Biochemist: We have an antibody Fv against a bacterial MbtH domain protein.

The target sequence is: MDELVQRLSEGKHPVEVGLRPEKTVTAFKESIDRGYVYIKFTQTRGGTELGVQLDEKACNFQTTNFEQATGTAHIEGDLTLNYVKVRCIADINLPTLTGEGNLEPVTEVTVA

The starting design is: VH: QVQLVQSGAEVKKPGASVKVSCKGSGYTFTDHPIHWVRQAPGQRLEWIGEILPSSGETKYNQKFKGRVTLTVDISASTAYMELSSLRSEDTAVYYCARSFNNFGPLIWGQGTLVTVSS VL: DVVMTQSPLSLPVTPGEPASISCRSSQSFDNPNRMGFLNWYLQKPGQSPQLLIYGFLYRASGVPDRFSGSGSGTDFTLKISRVEAEDVGVYYCMQSLQIPPTFGQGTKVEIK

Modelled complex:
Amino acid sequence: MDELVQRLSEGKHPVEVGLRPEKTVTAFKESIDRGYVYIKFTQTRGGTELGVQLDEKACNFQTTNFEQATGTAHIEGDLTLNYVKVRCIADINLPTLTGEGNLEPVTEVTVA
Amino acid sequence: QVQLVQSGAEVKKPGASVKVSCKGSGYTFTDHPIHWVRQAPGQRLEWIGEILPSSGETKYNQKFKGRVTLTVDISASTAYMELSSLRSEDTAVYYCARSFNNFGPLIWGQGTLVTVSS
Amino acid sequence: DVVMTQSPLSLPVTPGEPASISCRSSQSFDNPNRMGFLNWYLQKPGQSPQLLIYGFLYRASGVPDRFSGSGSGTDFTLKISRVEAEDVGVYYCMQSLQIPPTFGQGTKVEIK
Repeated sequence: MDELVQRLSEGKHPVEVGLRPEKTVTAFKESIDRGYVYIKFTQTRGGTELGVQLDEKACNFQTTNFEQATGTAHIEGDLTLNYVKVRCIADINLPTLTGEGNLEPVTEVTVA
Repeated sequence: QVQLVQSGAEVKKPGASVKVSCKGSGYTFTDHPIHWVRQAPGQRLEWIGEILPSSGETKYNQKFKGRVTLTVDISASTAYMELSSLRSEDTAVYYCARSFNNFGPLIWGQGTLVTVSS
Repeated sequence: DVVMTQSPLSLPVTPGEPASISCRSSQSFDNPNRMGFLNWYLQKPGQSPQLLIYGFLYRASGVPDRFSGSGSGTDFTLKISRVEAEDVGVYYCMQSLQIPPTFGQGTKVEIK
């Protein structure tokens, strides 16, 4: 198992929204609507910036107010990091666009 | 602060080999793949391959299969590209670049001119 | 290999005017996960390439907001809303959807 993947899979890690052109709640909402968000794990040297393909069914916005920039957004999605298929799970506080997240390596279900 | 510094220009004869080095600093070397890309005069950029330093796992453009070898020295935070059986068509600037997740090269070295002439 | 075709190959511009560069791929980027694999680079005279746009629409850090990307399917566009003298150079699109990653032919932007 790749060491970075393993490290980011153990426990919870600080993250921030990595969106451009600006790190605004409006931009974050737009990325969610496109189904693709950018999450940066900030504790690694230089940061680890990931593009995450959202799994809309696993995301939760019940406590999220994008217009007032309040609450927390729960996001889940998929990517490949260093040749390992992983799931990214993150909870983002809207006022700061920061939060906590982790990776989970995908154990592929063998379906013939 | 992230920086990739390559070895100097080389002049080679046809049939020789060349080994270009690429030293990374300002980040955890083993966390990110290193890409190699070349640009012959007046030509488009051409991807040669990549290496993941933590495992030594490589991916190569089949165009260069059998002539290119990518390696790393983790203790020196340095990646190497060796190209053998050089031809005049291999005259190009060779770049290393650090990966940006799945988005491809982000931070590029300064380039290494390799001239192959008789 | 996925073929990336750029148009135009030469683009003389007047400072202050808009510019537009097209990139077409031989394979569709119709899957949201695949949209994250289209990049734009600028190579200024005598310099290494620099990343401008990743994921077809996201500006890299430090890239001015006059640069924007758009596209879908097989057709992608880089726009410069107001060209400045420092924008001269060769622009490349790149796909990393399949190995090998491949670049377009380049579009040389120069002041006329």

How does the antibody sit?

Structural biologist: Every structure and effect here is a computed prediction, not a measurement. Numbering is sequential along each chain. VH CDR-H2 gathers around target Tyr83, while VH Asp31 forms a salt bridge with target Arg7. CDR-H3 lies along the target strand from Glu49 to Gly51, and VL CDR-L2 meets target Leu19, Pro21 and Arg34.

Biochemist: What does VH Y27M do?

Structural biologist: VH Tyr27, in CDR-H1, only grazes target Arg45. The mutation is predicted to be harmful, so it is dropped. Methionine grazes the same arginine, and the contacts don't explain the loss.

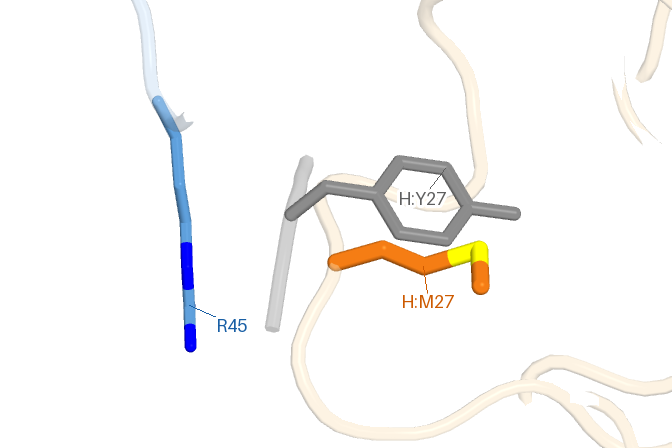
VH Y27M beside target Arg45, with the old side chain gray, the new one orange and the target blue. The close-ups each come from a single predicted structure, whose polar contacts are dashed; the text counts only contacts that most of the models share.

Biochemist: And VH Y27E?

Structural biologist: This puts an acid in place of the same tyrosine near target Arg45. The modelled interface deteriorates. Glutamate forms no salt bridge with the arginine. Meanwhile VH Asp31 loses its contacts with target Leu4 and Arg7, and VH Ser54 its hydrogen bond to target Asp2, suggesting a shift along this edge of the interface.

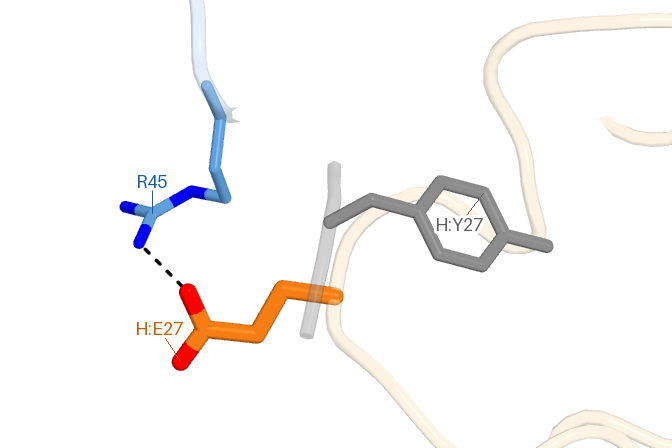
VH Y27E with target Arg45.

Biochemist: What about VH Y27Q?

Structural biologist: The tyrosine by target Arg45 now becomes a neutral amide, and predicted binding is reduced. VL Tyr54 gains a hydrogen bond to target Glu49, but VH Asp31 comes off target Leu4 and VH Phe100 off Glu49. All three flexible replacements do worse while keeping the faint arginine contact, so the aromatic ring may support the shape of CDR-H1. Tyrosine stays.

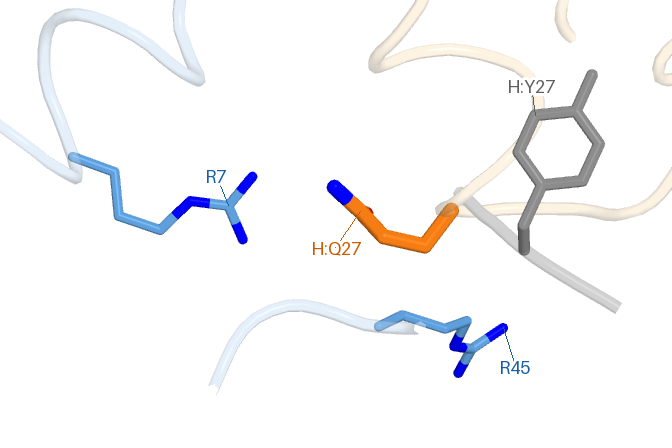
VH Y27Q with target Arg7 and Arg45, the old binder overlaid on the new pose.

Biochemist: How does VH E50R/VL Y58R fare?

Structural biologist: VH Glu50, in CDR-H2, hydrogen-bonds to target Tyr83 and rests against it. VL Tyr58, in CDR-L2, contacts target Leu19 and hydrogen-bonds to target Arg34. The pair is a large predicted loss and is discarded. The variant has no reliable placement on the target. Reversing a charge at one site and bringing arginine close to arginine at the other could both hurt, but their effects can't be separated.

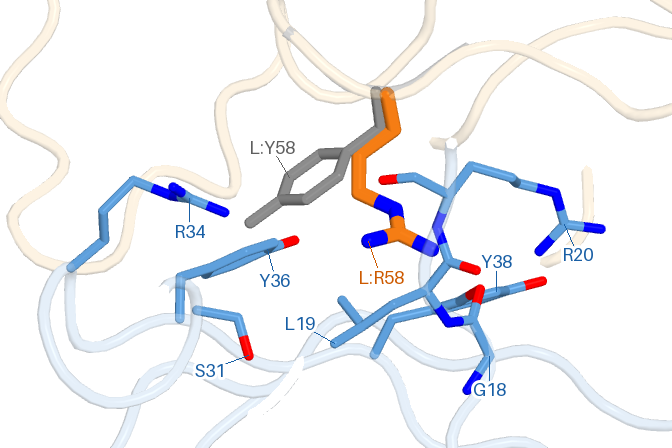
VL Y58R overlaid on the earlier design's pose, near target Leu19, Arg20, Arg34 and Tyr38.

Biochemist: What happens with VH P33S/E50I?

Structural biologist: VH Pro33, in CDR-H1, brushes target Asn82, and VH Glu50 has its hydrogen bond to target Tyr83. This step is computed to be strongly unfavorable, so the starting design stands. Serine still brushes Asn82, while the isoleucine side chain cannot hydrogen-bond and hardly reaches Tyr83. Both steps that remove Glu50 go badly, which suggests it matters, though here losing proline's rigidity could also be responsible.

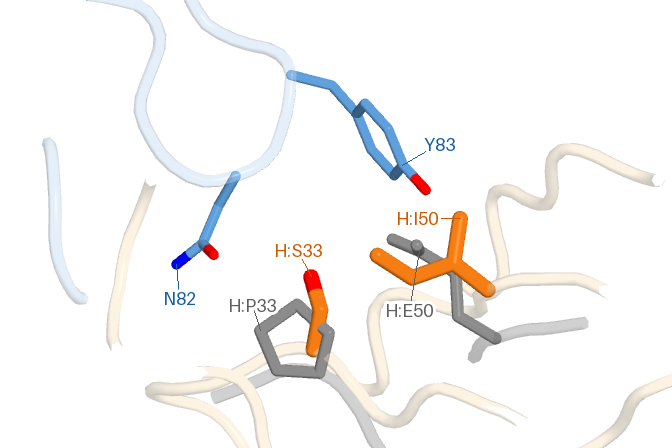
VH P33S/E50I with target Asn82 and Tyr83.

Biochemist: And VH G26F?

Structural biologist: VH Gly26, in CDR-H1, is just within reach of target Arg45. Predicted binding is essentially unchanged, and the mutation is not carried forward. Phenylalanine makes the same marginal contact, so the ring probably has room but little to rest on.

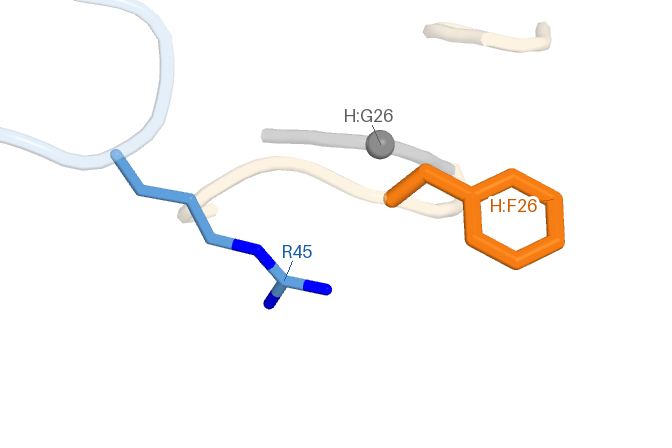
VH G26F beside target Arg45.

Biochemist: What does VH K59M do?

Structural biologist: VH Lys59, in CDR-H2, lies against target Tyr83. The swap is predicted to be harmless, with no advantage, so lysine stays. Methionine keeps the contact, suggesting that the side chain's nonpolar length matters more than its charge. Elsewhere, VL Tyr54 gains a hydrogen bond to target Glu49 and VH Phe103 leaves target Tyr36.

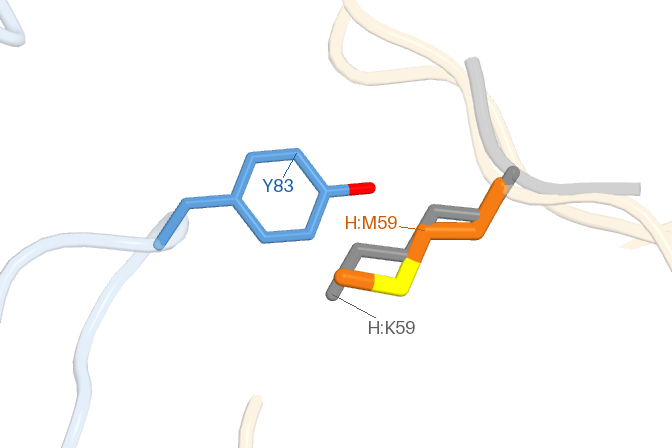
VH K59M with target Tyr83.

Biochemist: How about VL N33A/R59Q?

Structural biologist: VL Asn33, in CDR-L1, touches target Gln53, and VL Arg59, in CDR-L2, sits against target Pro21. The modelled interface improves, making this the best design so far. Alanine keeps Gln53 and also meets target Tyr36, which VH Phe103 gives up, while glutamine keeps Pro21. A small nonpolar group may fit better against the tyrosine ring, and shedding a positive charge near target Arg20 may help. Neither mutation can be credited alone.

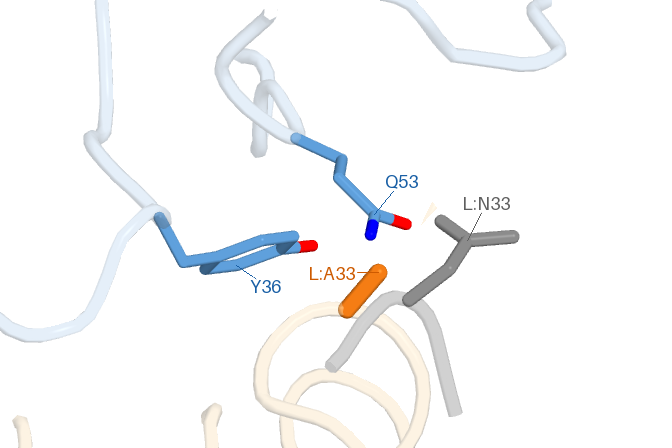
VL N33A with target Tyr36 and Gln53.

Biochemist: On that background, what does VH N101G do?

Structural biologist: In this design VH Asn101, in CDR-H3, contacts target Thr48, Glu49 and Leu50, and hydrogen-bonds to the backbone of Glu49. Removing its side chain is a predicted gain, and the mutation is kept. Glycine only skims target Glu49 and Leu81. VH Phe103 moves from target Tyr38 to Tyr36, and VL Tyr58 picks up target Leu19. The contacts at the mutated site don't explain the gain; perhaps glycine lets the loop settle with less strain.

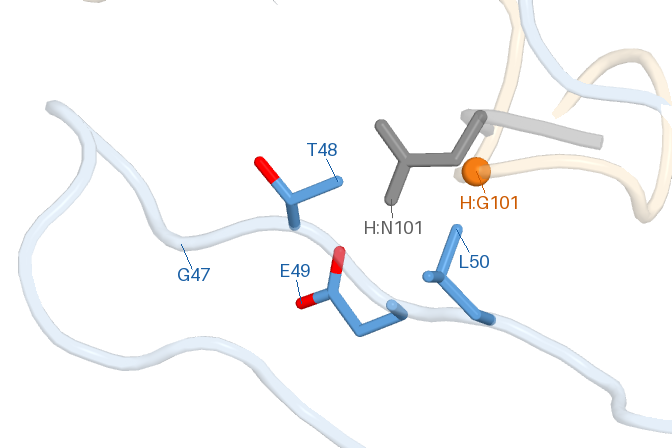
VH N101G with target Gly47, Thr48, Glu49 and Leu50.

Biochemist: And VH L52V/N102W?

Structural biologist: VH Leu52, in CDR-H2, rests on target Asn82 and Tyr83. VH Asn102, in CDR-H3, hydrogen-bonds to the backbone of target Gly51 and touches target Leu79. Predicted binding is sharply reduced, and neither mutation is kept. The pose is too uncertain for contacts to be read. Tryptophan may be too bulky for a site where a small amide meets the backbone, although the shorter valine could contribute too.

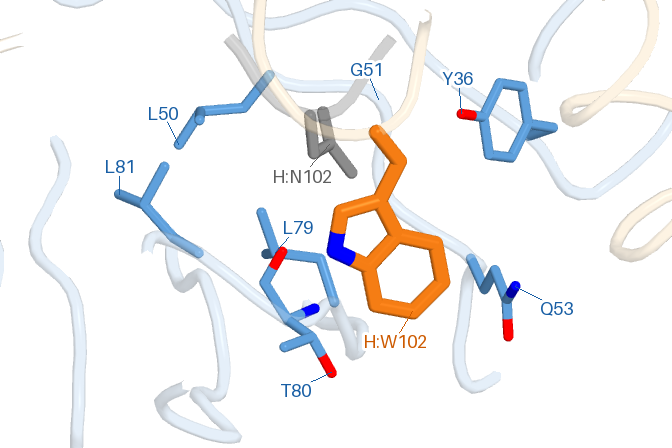
VH N102W overlaid on the earlier design's pose, among target Leu50, Gly51, Leu79 and Leu81.

Biochemist: What comes of VL S61Q?

Structural biologist: VL Ser61, in CDR-L2, makes only glancing contact with target Arg20. The mutation is computed to be neutral, so serine remains. Glutamine engages the arginine no further despite its length, and VH Phe103 loses target Tyr36. The position seems too peripheral for this change to count.

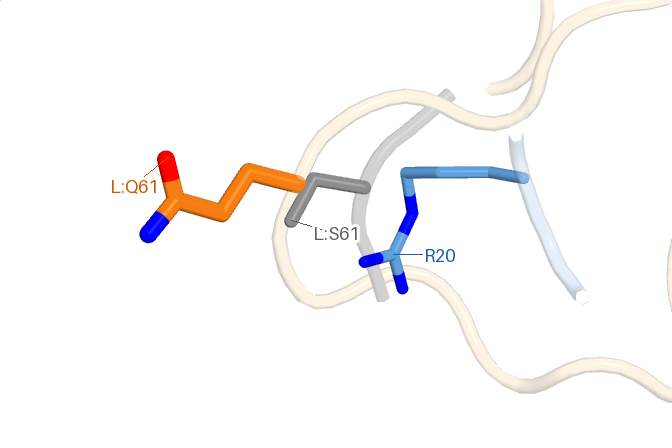
VL S61Q beside target Arg20.

Biochemist: How does VH E57I/VL L57S fare?

Structural biologist: VH Glu57, in CDR-H2, leans on target Tyr83, and VL Leu57, in CDR-L2, on target Arg34. The modelled interface holds about level, and the pair is not adopted. Isoleucine keeps Tyr83, while serine has no lasting contact. VL Tyr54 gains packing and a hydrogen bond with target Glu49, and VH Phe103 trades target Tyr36 for Tyr38. However, VH Glu50 and Phe100 lose their packing against target Tyr83 and Glu49, respectively. These shifts may cancel out.

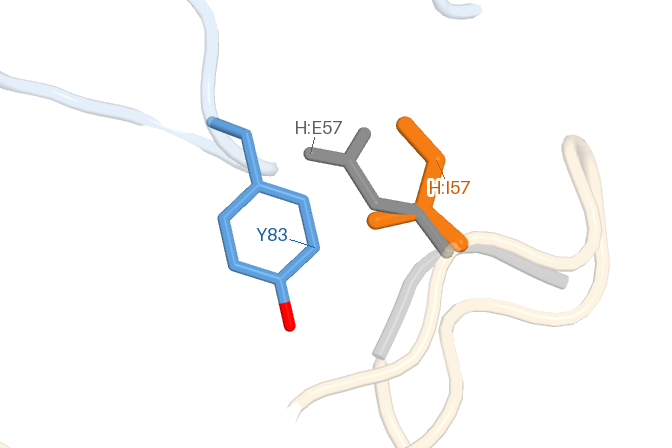
VH E57I with target Tyr83.

Biochemist: What about VH G26H?

Structural biologist: This returns to the glycine that grazes target Arg45. There is no clear predicted gain or loss, and glycine stays. Histidine also just grazes the arginine, while VL Tyr58 exchanges target Leu19 for Tyr38 and VH Phe103 leaves target Tyr36. As with phenylalanine, a ring here apparently finds no useful partner.

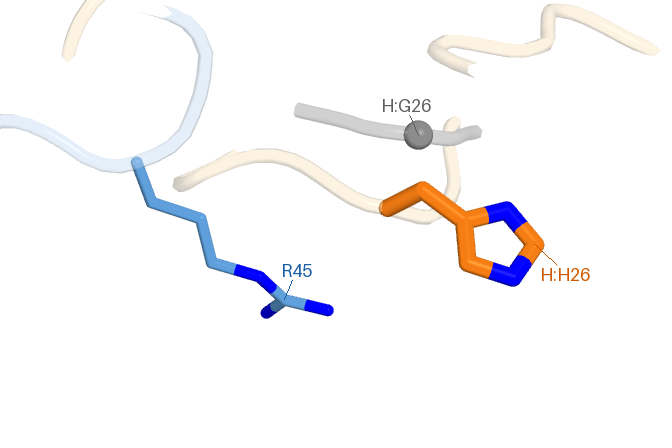
VH G26H beside target Arg45.

Biochemist: And VH F100E?

Structural biologist: VH Phe100, in CDR-H3, lies against target Glu49. The mutation is predicted to be helpful and is kept. Glutamate contacts target Thr48 and hydrogen-bonds to the backbone of Glu49. VL Tyr54 gains hydrogen bonds to target Arg20 and Glu49, and VH Phe103 shifts from target Tyr36 to Tyr38. An acid near another acid might seem a poor match, but the likely benefit is pairing with the strand's backbone, which a phenyl ring cannot do.

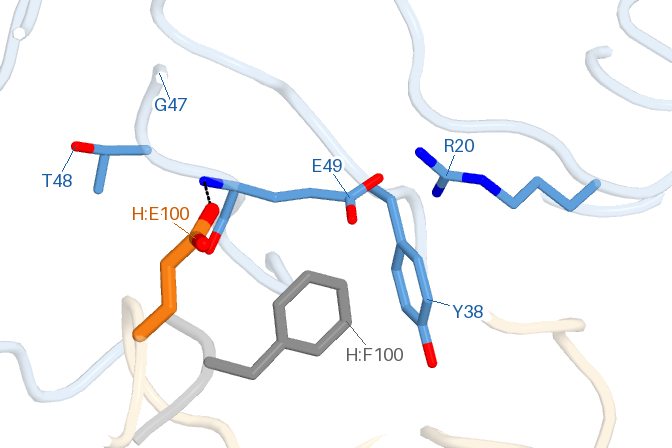
VH F100E with target Arg20, Tyr38, Thr48 and Glu49.

Biochemist: Which design is best overall?

Structural biologist: The one combining VH F100E/N101G with VL N33A/R59Q. Its predicted binding is greatly improved over the start, and its interface is modelled with confidence.

Its sequence is: VH: QVQLVQSGAEVKKPGASVKVSCKGSGYTFTDHPIHWVRQAPGQRLEWIGEILPSSGETKYNQKFKGRVTLTVDISASTAYMELSSLRSEDTAVYYCARSEGNFGPLIWGQGTLVTVSS VL: DVVMTQSPLSLPVTPGEPASISCRSSQSFDNPARMGFLNWYLQKPGQSPQLLIYGFLYQASGVPDRFSGSGSGTDFTLKISRVEAEDVGVYYCMQSLQIPPTFGQGTKVEIK

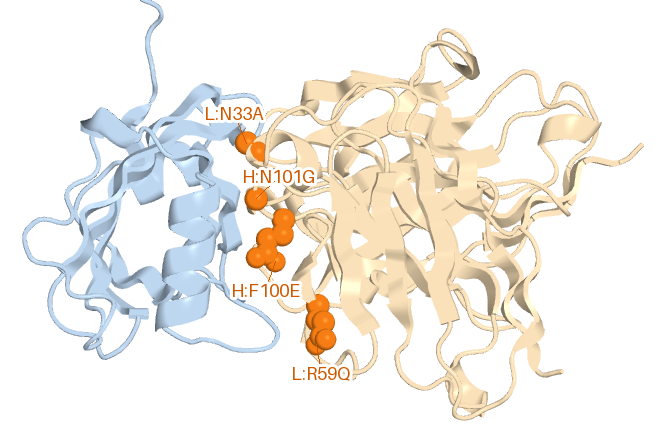
The whole final complex, with the target pale blue, the binder pale orange and the side chains that differ from the start as orange spheres.

Biochemist: So what does this target want from a binder?

Structural biologist: The predictions favor a CDR-H3 that hydrogen-bonds to the backbone of the target strand from Thr48 to Gly51. That means glutamate at VH 100 and asparagine at VH 102, with glycine between them and aromatic VH Phe103 against the strand and target Tyr38.

Around target Tyr83, they favor keeping VH Glu50 as a hydrogen-bond partner and VH Leu52 for nonpolar packing, while VH 57 and 59 appear to tolerate hydrophobic replacements. Acidic VH Asp31 pairs with target Arg7. VL Tyr54 and Tyr58 supply rings and hydrogen bonds around target Arg20, Arg34, Tyr38 and Glu49, and small VL Ala33 and neutral VL Gln59 are favored as a pair.

The predictions argue against trading VH Tyr27 for a flexible side chain, even though it scarcely meets the target. From paired mutations only, they also caution against losing VH Glu50, placing arginine at VL 58 or putting a bulky ring at VH 102. Larger side chains at VH 26 and VL 61 bring no predicted benefit.